The starting design is a nanobody that sits with all three CDRs against helices and loops of a D-Ala-D-Ala carboxypeptidase family metallohydrolase from Fusobacterium. All structures and binding outcomes here come from computation rather than experiment.

Target sequence: MKKSYFTVEEISRSEMANKSNIKNIPNRLELHNIETITIPQMNIIREFLGVPIIVNSGYRCKELNRKVGGVYNSKHLEGLAVDGIPKGLNLRECWNKLRDSKYASLLDQCILYEKRGFIHFGFTVGIPRQQFFEK

Starting nanobody: QVQLQESGGGLEQPGGSLRLSCATSGVTSDVVYVGWYRQAPGKQRELVATFIFEEYEGYADFVEGRFTISRDNAKNTVYLQMNGLRPEDTAVYYCHALIFLPYRKKAVHYWGQGTQVTVSS

Backbone model:
Amino acid sequence: MKKSYFTVEEISRSEMANKSNIKNIPNRLELHNIETITIPQMNIIREFLGVPIIVNSGYRCKELNRKVGGVYNSKHLEGLAVDGIPKGLNLRECWNKLRDSKYASLLDQCILYEKRGFIHFGFTVGIPRQQFFEK
Amino acid sequence: QVQLQESGGGLEQPGGSLRLSCATSGVTSDVVYVGWYRQAPGKQRELVATFIFEEYEGYADFVEGRFTISRDNAKNTVYLQMNGLRPEDTAVYYCHALIFLPYRKKAVHYWGQGTQVTVSS
Repeated sequence: MKKSYFTVEEISRSEMANKSNIKNIPNRLELHNIETITIPQMNIIREFLGVPIIVNSGYRCKELNRKVGGVYNSKHLEGLAVDGIPKGLNLRECWNKLRDSKYASLLDQCILYEKRGFIHFGFTVGIPRQQFFEK
Repeated sequence: QVQLQESGGGLEQPGGSLRLSCATSGVTSDVVYVGWYRQAPGKQRELVATFIFEEYEGYADFVEGRFTISRDNAKNTVYLQMNGLRPEDTAVYYCHALIFLPYRKKAVHYWGQGTQVTVSS
């Protein structure tokens, strides 16, 4: 895909980091993951869903991850996760549509946080597990 | 029956070039990934380069612009052009495909038998 719906800046943006004076800057390997795995695959998913996806949380450095209560082995630490909010479609319907499509094969984990109002898109440099579940 | 056959490996000097080929056959469904992994002795198999839904190209960090993945759909062949070879590129290189099977609603991994690349020190 030549068109990109996401940028590294967007994936790395965090109001919490700014408020806490945390520099949320991906290192070379994390940046590589964002640019070559996460963004391309999010572009494919965004094109398939046909609606904008607002990035609620993307890359998190270790300090930021601790601040927001993230788990120690979070894919956000590697630049391999996006918590996103599809705009224009019901959240559960988006998650179901993705799960039931061939594009589910891109996801390592795809978690529906229905009450919290977002979908966690988790990727891997390895072999995707295609785990779809709710929390 | 999906089959992947690699060729083009060999011995090369540092700074040299090789072109690997992967002939694919039996592919009748959507290809999620198709590309190359490598495994050096005593190490885990690692991604080198892949096509993602035949739209994007992903490269491992260590490639550093030296390798290029490409394809010829008329020949059902995927290539890895390897330039600026280094001794640490010495490994068995495997063709890999992740193919979505609509009947199973699941993607399945396929591997070739591998081709040896050796870069002298």

Numbering is sequential along each chain, not by antibody convention. The binder's F53, in CDR2, nestles among target I44, K102, Y103 and L106. From CDR1, Y33 hydrogen-bonds to target Q41 and D30 forms a salt bridge with target K102. Framework D61 pairs with target R28, while CDR3 reaches target K102 and I127. Each variant is made from, and compared with, the best design so far, called the parent.

## Variant 1: L98->F + F100->Y

The CDR3 pair L98->F + F100->Y ranks higher than the starting design. Binder L98 only grazes target S105, whereas the larger phenylalanine reaches target P128. Binder Y100 keeps the old ring's contact with target K102 and adds S101. Fuller packing probably helps, though neither mutation can be credited alone. Both are carried forward.

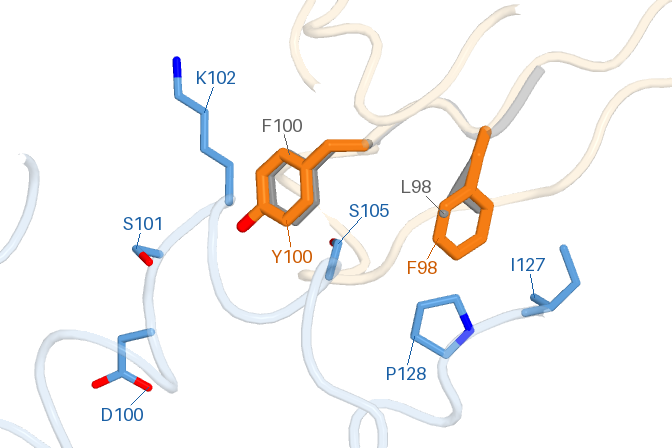
L98->F + F100->Y near target S101, K102, S105 and P128, with old side chains gray, new ones orange and target residues blue. The close-ups each come from a single predicted structure, whose polar contacts are dashed; the text follows the consensus of the predictions, so the two can differ.

## Variant 2: V32->E + Y59->L

With V32->E + Y59->L, computed binding goes down sharply, and the parent stays. Binder V32 normally rests on target S105, and Y59 has a backbone hydrogen bond with target H32. The variant cannot be placed reliably, so the cost of burying a charge at position 32 is only a possible explanation.

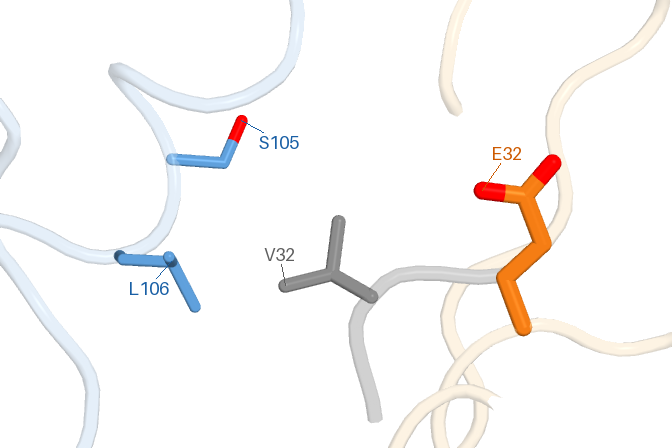
V32->E overlaid on the parent's pose, beside target S105 and L106.

## Variant 3: F53->L

F53->L alone makes a far poorer predicted binder and is dropped. Leucine is hydrophobic too, but presumably lacks the breadth to span target I44, K102, Y103 and L106 as the ring does. No trustworthy pose emerges to show what it touches instead.

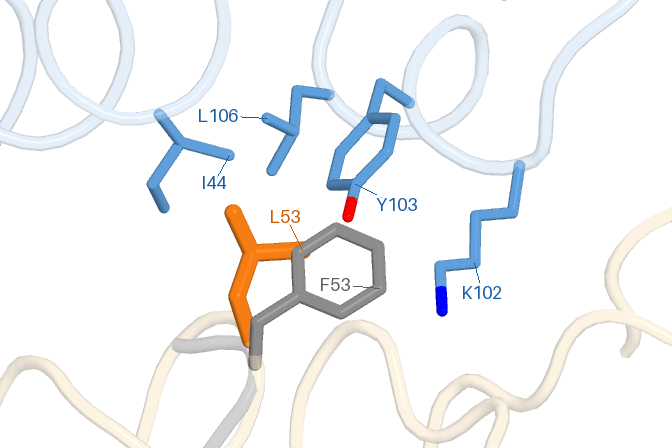
F53->L superimposed on the parent's pose, among target I44, K102, Y103 and L106.

## Variant 4: A107->S

A107->S, in CDR3, is predicted to improve binding and joins the parent. Alanine merely brushes target S105 and Q130, while serine hydrogen-bonds to S105. A small hydroxyl beside a polar partner is a plausible source of the gain. Elsewhere, binder E55 acquires a backbone hydrogen bond with target K2, which may contribute.

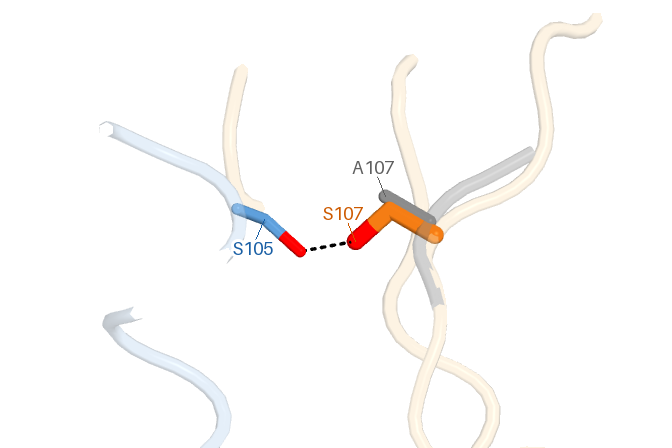
A107->S beside target S105.

## Variant 5: F53->S + E55->P

F53->S + E55->P ranks far lower, and neither mutation is kept. Serine removes the ring from the patch around target I44 and Y103. Proline constrains the CDR2 backbone where E55 bonds to target K2. The new pose is uncertain, but variant 3 suggests that losing the ring could be enough.

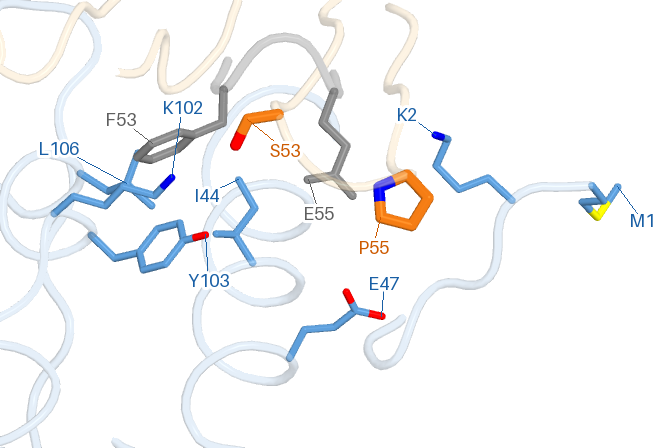
F53->S + E55->P with target K2, I44, K102, Y103 and L106.

## Variant 6: D30->T + F53->L

D30->T + F53->L is predicted to impair binding severely, so the parent stands. Binder T30 still touches target K102 but cannot form the salt bridge. L53 retains target I44, Y103 and L106 while losing K102, and binder I52 comes away from target Q41. This fits the idea that leucine underfills the site.

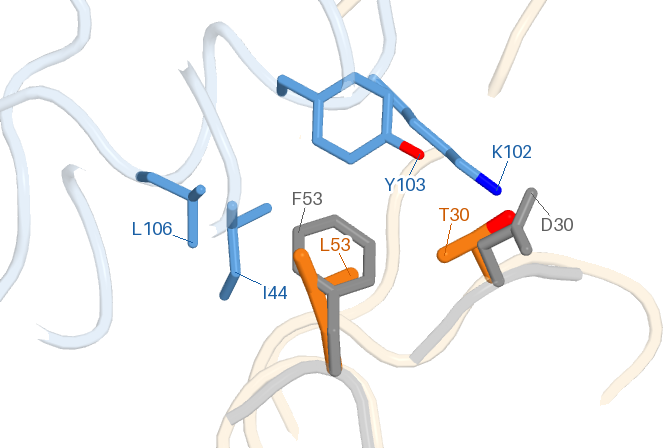
D30->T + F53->L against target I44, K102, Y103 and L106.

## Variant 7: F53->L + S107->F

The combination F53->L + S107->F ranks far worse and is discarded. Besides losing the CDR2 ring, it replaces the hydroxyl that bonds to target S105 with a bulky group. There is no dependable pose, and since F53->L is so costly alone, the effect of F107 remains unknown.

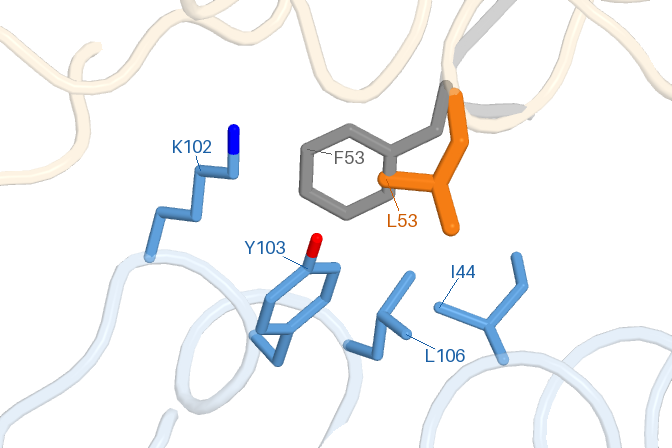
This variant's F53->L, laid over the parent's pose near target I44, K102, Y103 and L106.

## Variant 8: Y56->F + Y100->W

Y56->F + Y100->W is a poorer predicted binder and is not retained. Without its hydroxyl, binder residue 56 keeps target K2 and I44 but loses P40. Tryptophan touches target S101 and K102 just as tyrosine does. Binder S107 gains a backbone hydrogen bond with target Q130, but I52 loses target Q41 and E55 its bond to target K2. The losses cluster in CDR2, although either mutation could be responsible.

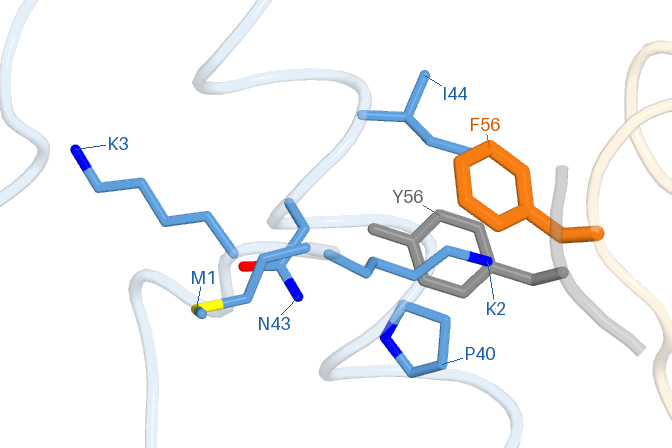
Y56->F near target K2, P40, N43 and I44.

## Variant 9: G58->L + H109->N

With G58->L + H109->N, computed binding goes up greatly, making this the new parent. In CDR2, glycine hardly reaches target T36, whereas leucine lies against both T36 and I37. Binder N109 keeps histidine's contact with target I127. Binder Y37 and H96 now meet I127 too, and Y56 hydrogen-bonds to target N43. New hydrophobic packing at 58 is an attractive explanation, but the smaller residue at 109 may also let its neighbours settle closer.

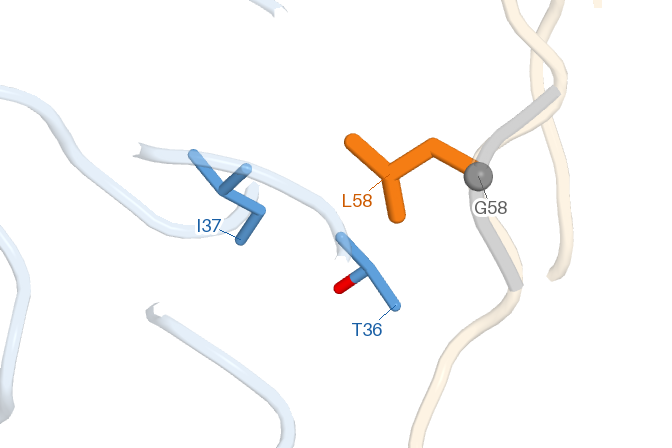
G58->L beside target T36 and I37.

## Variant 10: D30->I

D30->I ranks about level with the parent and is not adopted. Isoleucine stays against target K102 without the salt bridge. Binder E55 also loses its packing with target K2, Y56 its bond to N43, and L58 its contact with T36. Either these interactions contribute little, or something the contacts do not reveal compensates.

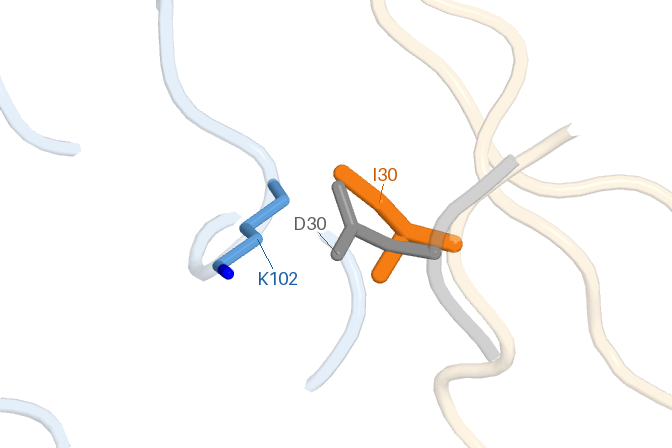
D30->I next to target K102.

## Variant 11: L58->M

L58->M leaves computed binding essentially unchanged, and leucine stays. Methionine keeps target I37 but gives up T36, suggesting that I37 is the more useful partner and that either hydrophobic side chain can cover it.

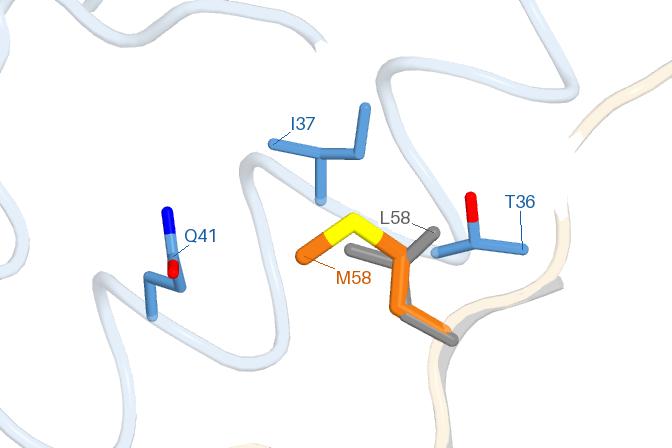
L58->M with target T36, I37 and Q41.

## Variant 12: D30->S + Y100->I

D30->S + Y100->I ranks much lower and is set aside. Both parent residues touch target K102, and Y100 also meets target S101, but the variant has no reliable placement. Because variant 10 tolerates losing the salt bridge, suspicion falls on the missing ring at 100, though serine at 30 is never tested alone.

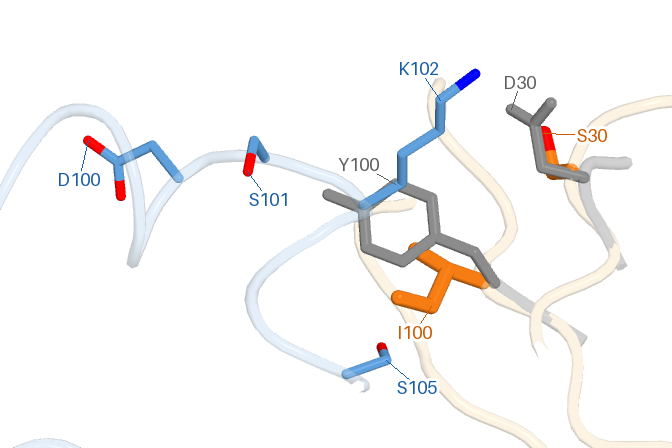
D30->S + Y100->I overlaid on the parent's pose, near target D100, S101, K102 and S105.

## Variant 13: K106->T + N109->T

K106->T + N109->T is a comparable predicted binder, so the parent is unchanged. Binder K106 hydrogen-bonds to the backbone of target Q130, and threonine also finds a bond to that residue. T109 remains on target I127, although binder Y37 slips off it. The replacements seem to do much the same jobs.

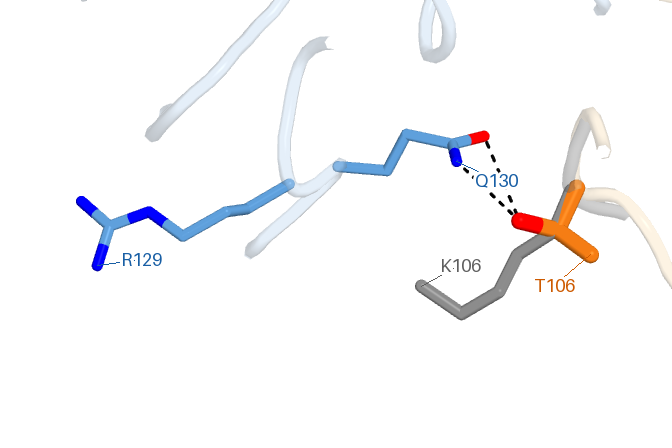
K106->T beside target R129 and Q130.

## Variant 14: K106->Q

Computed binding holds roughly steady with K106->Q, which is not carried forward. Glutamine loses the hydrogen bond and only skims target S105 and Q130. That bond therefore appears dispensable, perhaps because water satisfies these groups about as well.

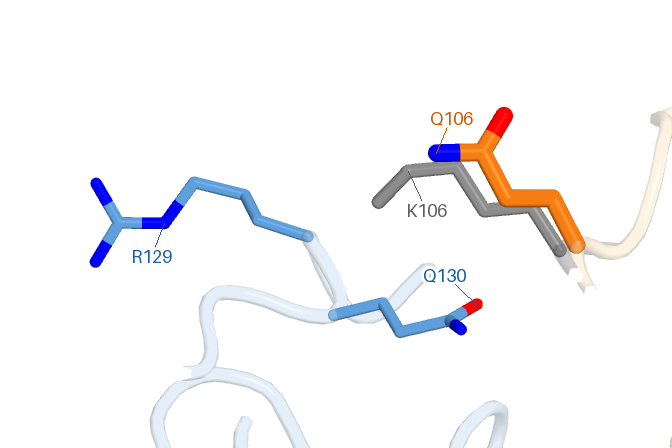
K106->Q near target R129 and Q130.

## Variant 15: Y59->Q + F98->L

Y59->Q + F98->L ranks worse, and the parent is retained. Binder Q59 preserves the backbone hydrogen bond with target H32. In the parent, F98 lies against target S105, I127, P128 and Q130, but leucine only grazes S105 and P128. Binder L47 gains target V125, while Y56 loses its bond to target N43. Reduced packing at 98 is the likelier cause, in line with variant 1, although neither variant isolates it.

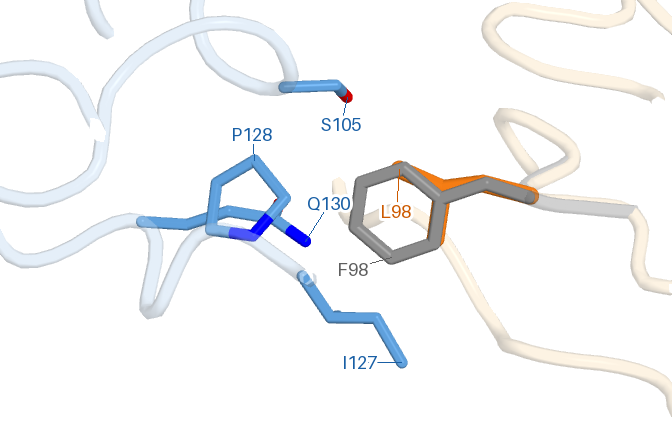
F98->L among target S105, I127, P128 and Q130.

## The resulting design and the target's preferences

The best design overall is variant 9, a far better predicted binder than the start. It carries G58->L + L98->F + F100->Y + A107->S + H109->N.

Final sequence: QVQLQESGGGLEQPGGSLRLSCATSGVTSDVVYVGWYRQAPGKQRELVATFIFEEYELYADFVEGRFTISRDNAKNTVYLQMNGLRPEDTAVYYCHAFIYLPYRKKSVNYWGQGTQVTVSS

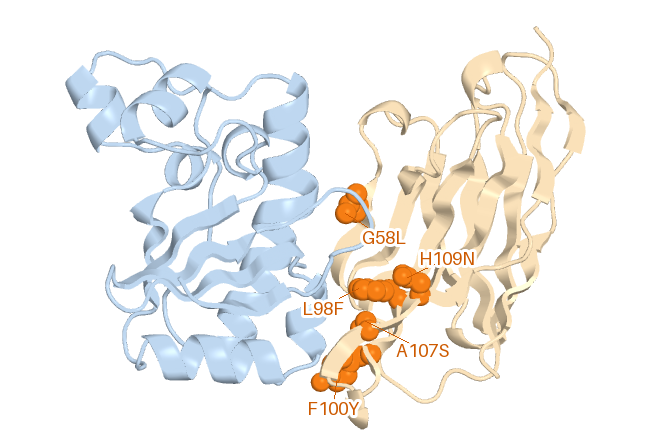
The whole final complex, with the target pale blue, the binder pale orange and side chains that differ from the start as orange spheres.

The predictions most clearly favor phenylalanine at binder position 53, against target I44, K102, Y103 and L106. They also favor serine at 107, bonded to target S105. On evidence from paired mutations, they prefer aromatic rings at 98, by target P128, and at 100, by target S101 and K102. Leucine or methionine suits position 58 over target I37, and asparagine or threonine suits 109 beside target I127.

The charges at binder positions 30 and 106 look negotiable. The main thing to avoid is shrinking F53, since every variant that does so ranks far lower. With less certainty, the predictions also argue against a charge at binder 32, isoleucine at 100, a return to leucine at 98, and Y56->F together with Y100->W.